# A two-helix minibinder against phenylalanine--tRNA ligase

The surface covered by the binder lay along the N-terminal helix of the target, a phenylalanine--tRNA ligase from Petrosaviidae, and extended to a neighboring helical stretch and residues near the end of the chain shown. It combined hydrophobic patches with polar and acidic side chains. Every structure here was a computed model, and every binding outcome was a prediction drawn from such models.

Target sequence: MAEESILGFLQTNEAISDSQQFAASVGIDHSELESVIKSLRGFEIVDAQEFQQDQWFLKDEGKTYAREGSPEVQLFKAVPPEGIAKEELQRKVTPSVFKLGSSWAVKKKWVEIGRQGVSRKVEHVEDKIQVFLQQIENGKVVDEKDLAELKSRKLIEYKPLKGYTLRRGPKLFQRGKRLQRI

Starting binder, 74 residues: NRERREFLREFRRFLDWNAYIFLRFERRFRRLERRGASREEFEKFFRRLRGFLNIFAENLRKFRRKFRRIFGRD

This is the structural model for those sequences.
């Protein structure tokens, strides 16, 4: 199944530059495609060179923030400009947003918690955490400075991503034998 | 006219090779039918067929563009 897509693509292209990108484009798990690539290489149908590209991936909490926003921004948005009683704020947000969001919003000096309740110390905030997580999800480069907070909060993890560059092999257009068995 | 003849030979080989690939899909579909394959197996077959059809369509567009260059309106 996957071999037909490789064979078809190489009919008019000299190479498949990135097997990960190719697998996504044809709707194939890369692990399944890798098995086919190794087989086609063994039959000399393709030449395949392995490469490794390290990438940042979102952990589960990071995915939640990318989708729903950071807890500190969610907390800030729940605090009106005139302030709010602590008990009322606690009812307006989830327990985790209240706990984590209040901690980070106080640390970032966005809110103040006092005897009269919770009040804003700034008028507006930007959800930089959410923006950077969305950029990583979209495969965009994020500066090392901006990655530091994401790493320290355990929102992202670094994983090697193995891929292959494929080129036509000397036996590419031989019919029958290899296509029947692979 | 050497270029025109070369294009026609190239396109014929392209058609012949893809006809063979479509035959492989037909044989695999028949195998799934004989086996009474699951819905999941047929859905996988159609996903793979769709993936190949997208590649075939792009290859055909490349040949169409080359045809227009070589055979022109003149």
């Amino acid at each position: 199944m996957a071999e037909e897509s490789i064979l078809g693509f190489l009919q008019t292209n000299e190479a498949i530059s990135d097997s990960q990108q190719f697998a996504a484009s044809v709707g194939i798990d890369h692990s399944e495609l890798e098995s086919v690539i190794k087989s086609l290489r063994g039959f000399e149908i393709v030449d395949a060179q392995e490469f490794q590209q390290d990438q940042w991936f979102l952990k589960d909490e990071g995915k939640t923030y990318a989708r729903e926003g950071s807890p500190e921004v969610q907390l800030f948005k729940a605090v009106p400009p005139e302030g709010i009683a602590k008990e009322e704020l606690q009812r307006k947000v989830t327990p985790s947003v209240f706990k984590l969001g209040s901690s980070w919003a106080v640390k970032k000096k966005w809110v103040e918690i006092g005897r009269q309740g919770v009040s804003r110390k700034v008028e507006h905030v930007e959800d930089k955490i959410q923006v950077f997580l969305q950029q990583i999800e979209n495969g965009k480069v994020v500066d090392e400075k901006d990655l530091a907070e994401l790493k320290s909060r355990k929102l992202i993890e670094y994983k090697p991503l193995k891929g292959y560059t494929l080129r036509r092999g000397p036996k590419l257009f031989q019919r029958g034998k290899r296509l029947q068995r692979i | 006219n050497r270029e025109r003849r070369e294009f026609l030979r190239e396109f014929r080989r392209f058609l012949d090779w893809n006809a063979y690939i479509f035959l492989r899909f037909e044989r695999r579909f028949r195998r799934l039918e004989r086996r009474g394959a699951s819905r999941e197996e047929f859905e996988k077959f159609f996903r793979r067929l769709r993936g190949f059809l997208n590649i075939f369509a792009e290859n055909l567009r490349k040949f169409r563009r080359k045809f227009r260059r070589i055979f022109g309106r003149d």

In the starting model, binder helix 1 reached target M1, E3, E4, L7 and Q11, along with F173, R175 and L179. Binder helix 2 ran from target M1, I28 and E32, past S5, G8, F9 and F22, to T12 and N13. Each round made one or more replacements in the template, meaning the best design up to that point, and was judged against it.

## Along the target's N-terminal helix

Round 1 made E58F in binder helix 2. The variant's predicted interaction lost much of the template's strength. E58 had made no lasting contact with the target, and with phenylalanine there the complex could not be modeled with confidence. No interface contact of the glutamate was at stake, so the contacts left this loss unexplained.

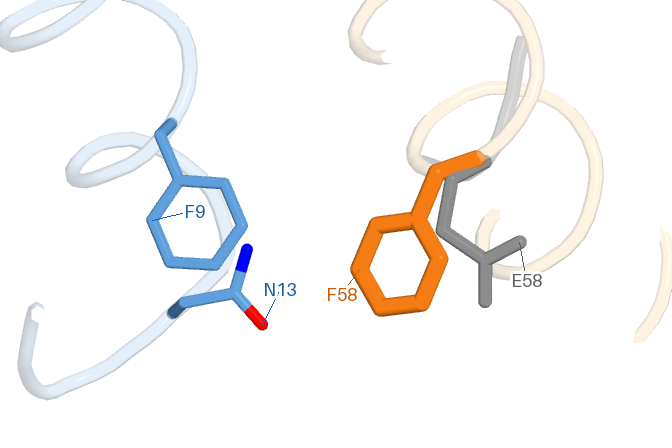
E58F is shown near target F9 and N13, with the old side chain gray, the new one orange and target residues blue, as in all the close-ups. Dashes in these pictures mark polar contacts in a single prediction; a bond that most other predictions lack is treated as absent in the text.

Round 2 tested F14Y in helix 1, which was expected to weaken the complex greatly. Binder F14 had only grazed target Q11, and the tyrosine variant found no reliable placement. The added hydroxyl may have been unwelcome at a site suited to a nonpolar side chain, though so faint a contact gave little evidence.

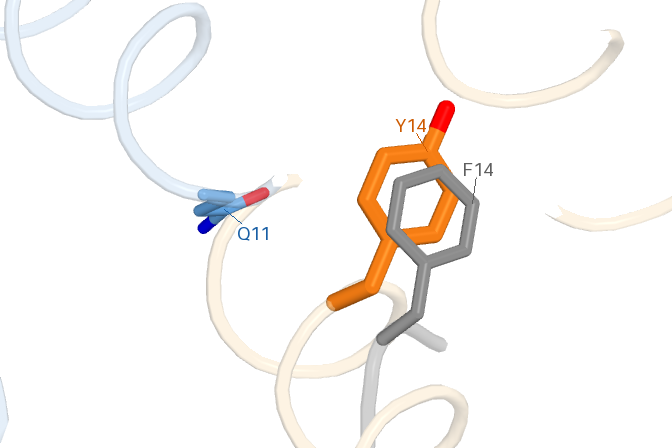
F14Y is shown beside target Q11.

Round 3 brought in I55T, which rendered the binder far less potent in the prediction. Binder I55 had rested against target S5, G8, F9 and F22, and with threonine the docking became uncertain. Threonine keeps the branched shape but is smaller and polar, so it probably could not fill the space beside the target's aromatic rings.

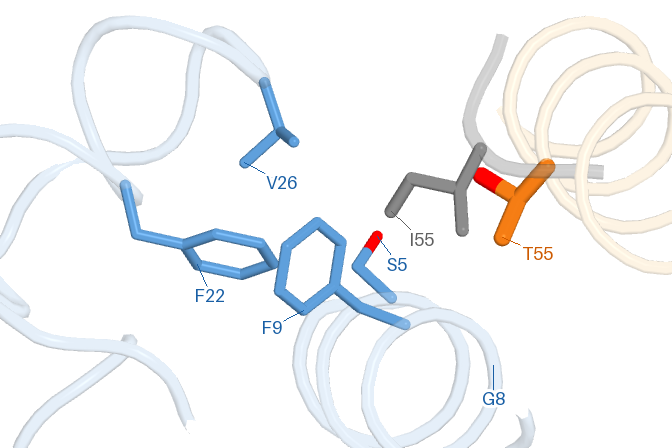
I55T is shown among target S5, G8, F9, F22 and V26.

## Around target R175 and Q11

Round 4 made D16G, and predicted binding worsened sharply. Binder D16 had lain just within reach of target R175, whereas the glycine variant gave no dependable complex. The replacement removed a negative charge near an arginine and put a poor helix former inside helix 1. Either could have contributed.

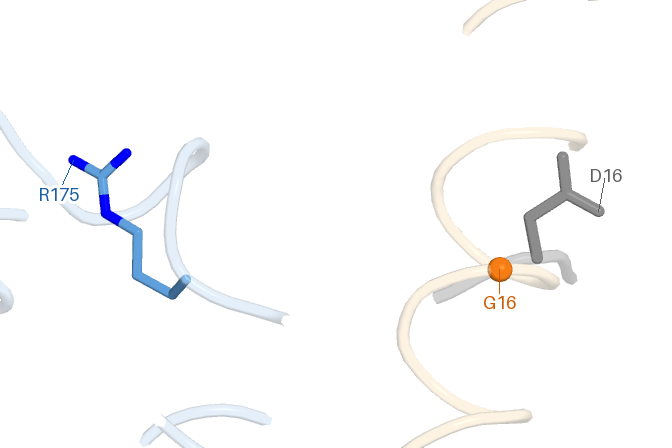
D16G is shown beside target R175.

Round 5 combined W17Y and K62N, together a large setback for modeled binding. Binder W17 had lain against target L7, Q11, F173 and R175, while binder K62 had hydrogen-bonded to target T12 and N13. The variant had no trustworthy binding position. Tyrosine offers less ring surface than tryptophan and asparagine has less reach than lysine, but the loss could not be assigned to either alone.

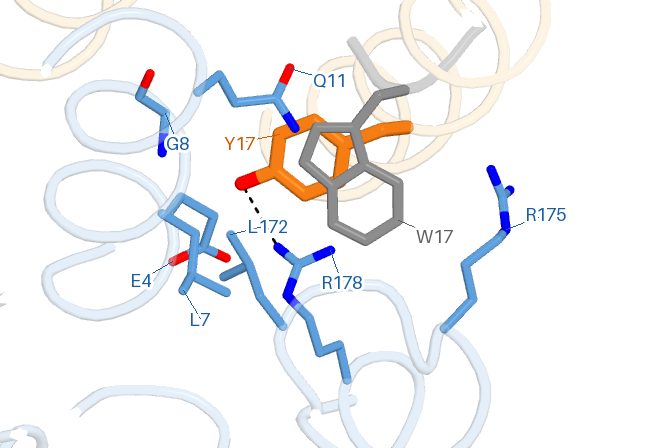
W17Y is shown with target E4, L7, G8, Q11, L172, R175 and R178.

Round 6 tried F14Q, and the computed interaction fell far below the template's. The light touch of binder F14 on target Q11 gave way to a complex of uncertain geometry. Glutamine could in principle hydrogen-bond to another glutamine, yet like tyrosine it added polarity here. Both results suggested that the nonpolar ring mattered, perhaps in supporting the binder's own fold.

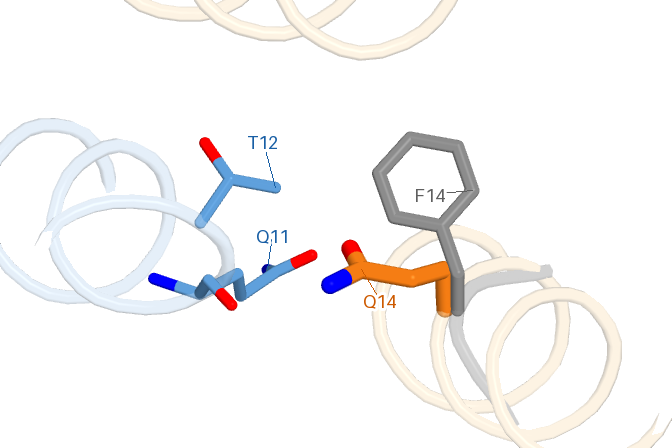
F14Q is shown near target Q11 and T12, with the variant laid onto the earlier design's pose.

## From the target's aromatic patch to M1 and E32

Round 7 paired R48V with I55W, and the pair was expected to leave a much weaker complex. Binder R48 had contacted target M1 and I28, hydrogen-bonded to the G27 backbone and formed a salt bridge with E32. Binder I55 had occupied the patch by target F9 and F22. No convincing arrangement emerged for the variant. Valine was probably too short for the role at 48, and tryptophan may have crowded the site at 55, but the effects were not separated.

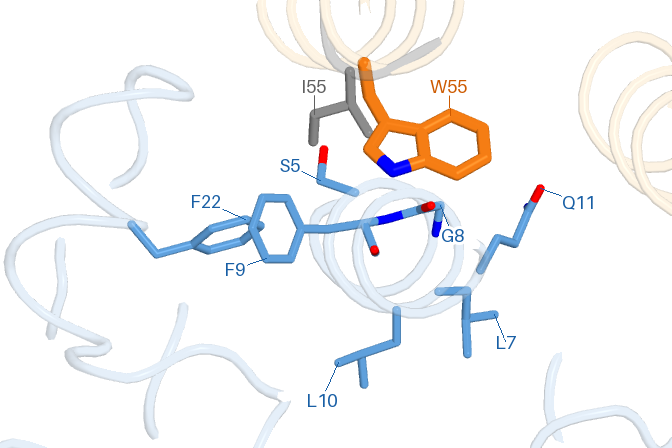
I55W is shown with target S5, L7, G8, F9, L10, Q11 and F22, with the variant laid onto the earlier design's pose.

Round 8 made K44N, which left the binder less potent by prediction, though the drop was milder than in the preceding rounds. Binder K44 had formed a salt bridge with target E32, and the asparagine variant could not be placed securely. A short, neutral amide would presumably give up that attraction to the glutamate.

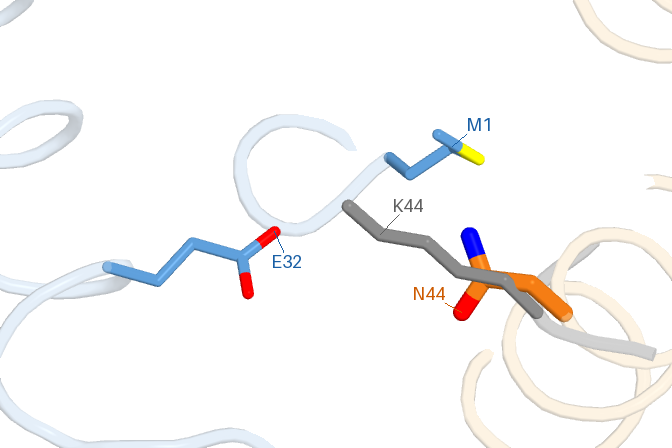
K44N is shown near target M1 and E32.

Round 9 tested F25Y, and modeled binding worsened greatly. Binder F25 had leaned against target M1 and E4, while the tyrosine variant settled into no clear position. Burying a hydroxyl is costly unless it finds a partner, which may explain why so small an addition was poorly tolerated.

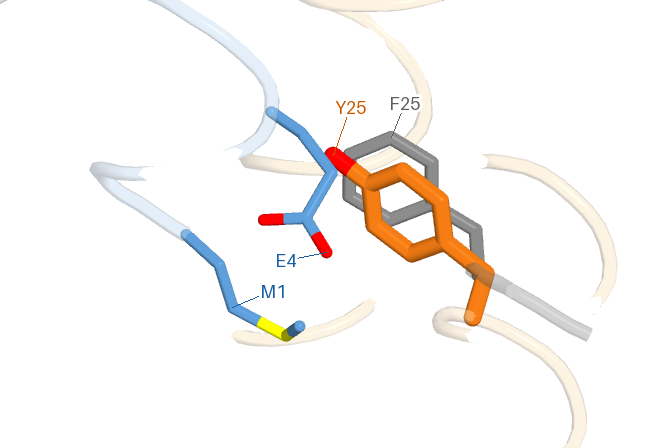
F25Y is shown beside target M1 and E4.

Round 10 introduced R48Y, an improvement for predicted binding. Binder Y48 kept the arginine's contacts with target M1 and I28, added contact with A2 and E32, and hydrogen-bonded to E32 in place of the salt bridge. The hydrogen bond to the target's G27 backbone passed to binder R47. Tyrosine seemed to suit this mixed site, offering a ring to the nonpolar groups and a hydroxyl to the carboxylate. R48Y was carried into the template.

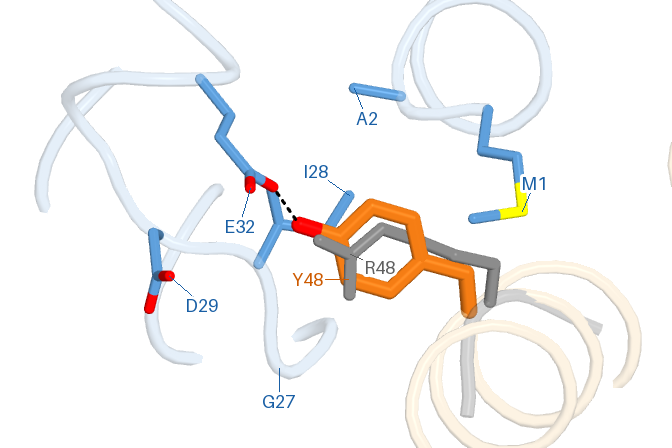
R48Y is shown with target M1, A2, G27, I28, D29 and E32.

Round 11 made I55V, and the predicted interaction lost a great deal of strength against the new template. Binder I55 had been nestled among target S5, G8, F9, F22 and V26, and with valine the model no longer located the binder reliably. Valine is nonpolar but one carbon smaller. Taken with the threonine result, this suggested that the site needed isoleucine's length as well as its hydrophobicity.

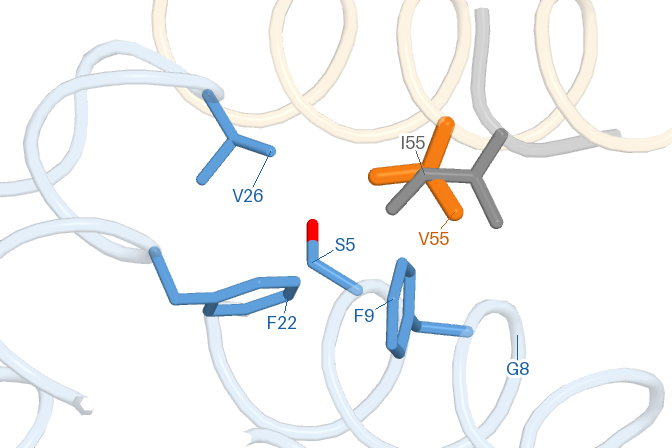
I55V is shown among target S5, G8, F9, F22 and V26.

Round 12 tried Y48W, which was expected to weaken the complex severely. Binder Y48 had fitted against target M1, A2, I28 and E32, and the tryptophan variant yielded no credible docking. Arginine and tyrosine can both present a hydrogen-bond donor at the tip of a long side chain. Tryptophan is broader and carries its donor on the side, so it may have fitted poorly or missed target E32.

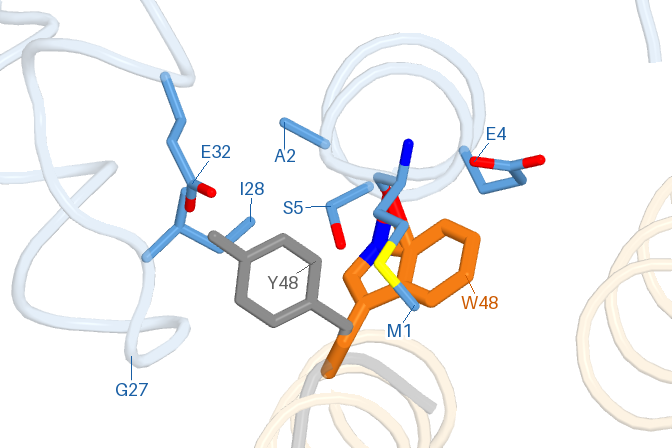
Y48W is shown with target M1, A2, E4, S5, G27, I28 and E32.

## Target T12, the middle of the helix and the R175 edge

Round 13 made F63H, which rendered the binder more potent in the model. Binder F63 had merely brushed target T12, whereas H63 hydrogen-bonded to it. Binder N59 lost its hydrogen bond to target T12 and gained one to N13. The hydrogen bond from binder N18 to target Q11 disappeared, as did the contact of binder I55 with target G8. A polar ring apparently suited the threonine hydroxyl well enough to outweigh these losses, and F63H joined the template.

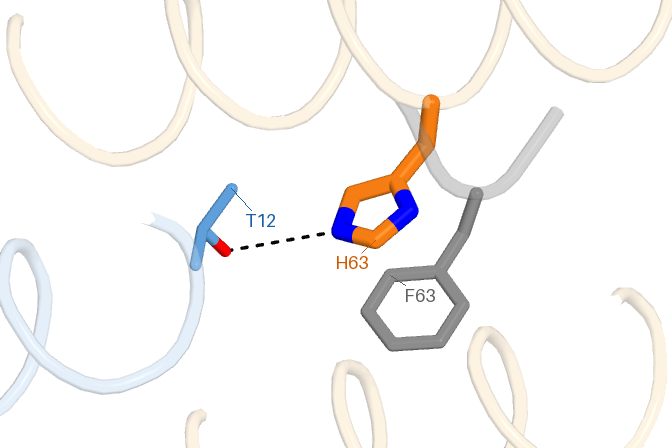
F63H is shown beside target T12.

Round 14 repeated I55V in this template, and predicted binding worsened steeply. Binder I55 still met target S5, F9, F22 and V26, and the valine variant again lacked a well-defined complex. The new hydrogen bond at binder position 63 evidently did not make a smaller side chain acceptable at 55.

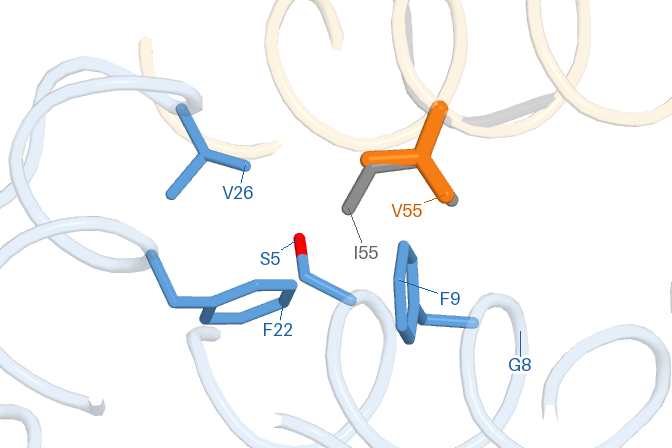
I55V is shown among target S5, G8, F9, F22 and V26, with the variant laid onto the earlier design's pose.

Round 15 introduced Y20R, a major setback for computed binding. Binder Y20 had lain against target R175, and with arginine the binder's position became doubtful. An aromatic ring can associate favorably with an arginine side chain. The replacement removed that ring and probably brought like charges together.

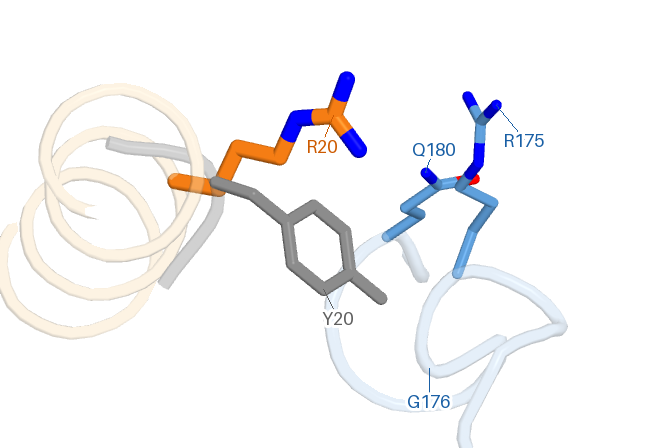
Y20R is shown near target R175, G176 and Q180.

Round 16 tested F52L, and the modeled interaction came out far weaker than the template's. Binder F52 had only skimmed target E4, S5 and G8, yet the leucine variant produced no reliable complex. Those slight contacts did not account for the size of the loss. The ring may have helped hold the binder's helices in register.

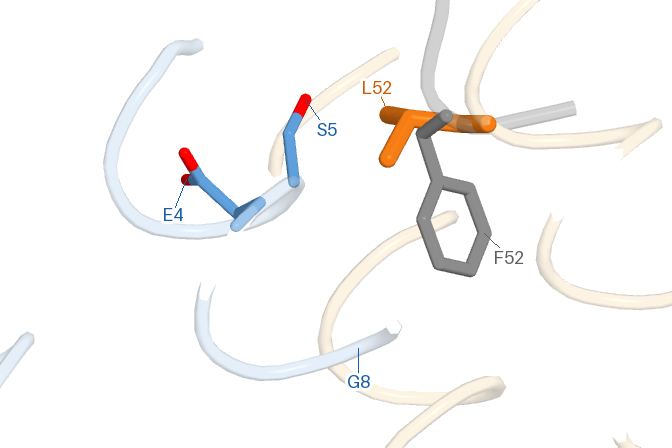
F52L is shown near target E4, S5 and G8.

## Both flanks of the target's N-terminal helix

Round 17 combined I21L and E58F, which together were expected to strengthen the complex. Binder L21 met target E4 and L7 just as isoleucine had. Binder F58 lay against target F9, where the glutamate had made no lasting contact. Binder F52 also settled against target E4 and gained a backbone hydrogen bond with target S5.

The meeting of aromatic rings and leucine's greater helix propensity were both plausible benefits. However, E58F alone had fared badly in the starting design, and I21L was never tested alone. The gain could therefore be credited only to the pair, in a binder already carrying Y48 and H63. Both replacements entered the template.

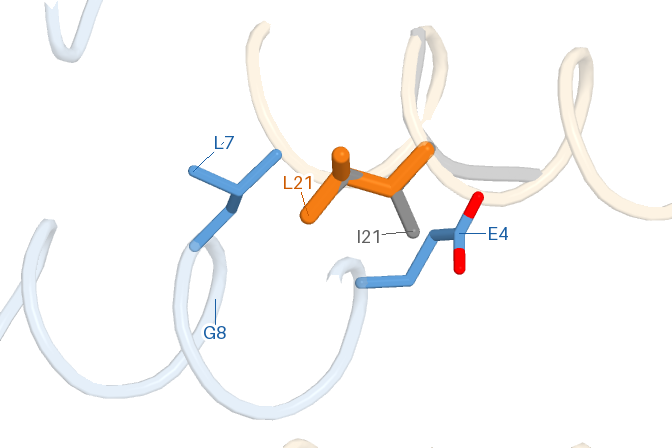
I21L is shown with target E4, L7 and G8.

Round 18 paired F14K with R34F, leaving the binder far less potent by prediction. Binder K14 lay against target Q11, as F14 had in the template, and neither R34 nor F34 in the binder made steady contact with the target. Binder K62 gained contact with target T12. These contacts did not explain the decline. It agreed with the earlier losses from polar residues at 14, but R34F could also have contributed.

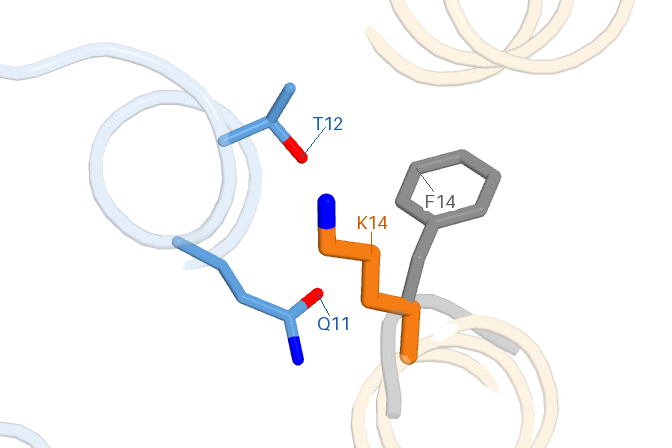
F14K is shown near target Q11 and T12.

## The complete interface

The best design was the one from round 17, carrying I21L, R48Y, E58F and F63H. It was predicted to bind far better than the starting design, and its interface was modeled with confidence.

Final binder: NRERREFLREFRRFLDWNAYLFLRFERRFRRLERRGASREEFEKFFRYLRGFLNIFAFNLRKHRRKFRRIFGRD

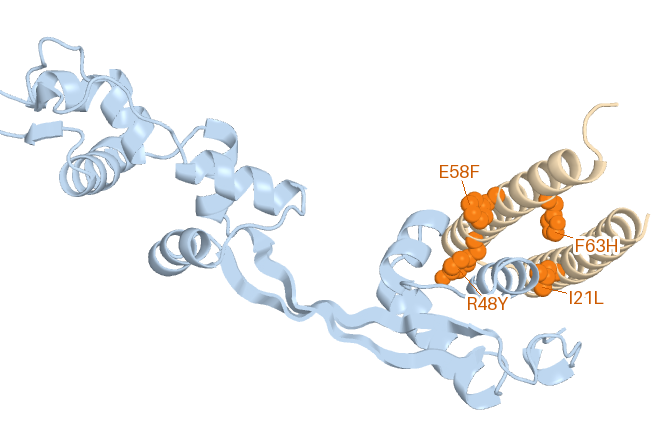
The whole final complex is shown with the target pale blue, the binder pale orange and the side chains that differ from the start as orange spheres.

## What the predictions favored on this surface

The predictions favored close nonpolar contact along the target's N-terminal helix. Binder position 55 called for isoleucine against target S5, F9, F22 and V26, with valine and threonine both faring badly. Phenylalanine was preferred at binder positions 14, 25 and 52, even where its contact was light. Binder L21 and F58, facing target L7 and F9 respectively, were favored as a pair. Binder W17 bridged target L7, Q11, F173 and R175, although its replacement was never tested alone.

At the edges, the predictions favored matching polar groups. Binder position 48 did best with tyrosine, covering target M1, A2 and I28 while hydrogen-bonding to E32. Binder H63, N59 and K62 supplied hydrogen bonds to target T12 and N13. Target R175 was best met by an acid at binder position 16, which formed a salt bridge in the final model, and an aromatic ring at 20. Positive charge suited the acidic target residues: binder R24 paired with E3 and E4, R47 paired with E32, and lysine was preferred to asparagine at 44.

The changes to avoid, according to the predictions, were shrinking binder residue 55 or 52, adding polarity at 14 or 25, and placing tryptophan at 48, glycine at 16 or arginine at 20.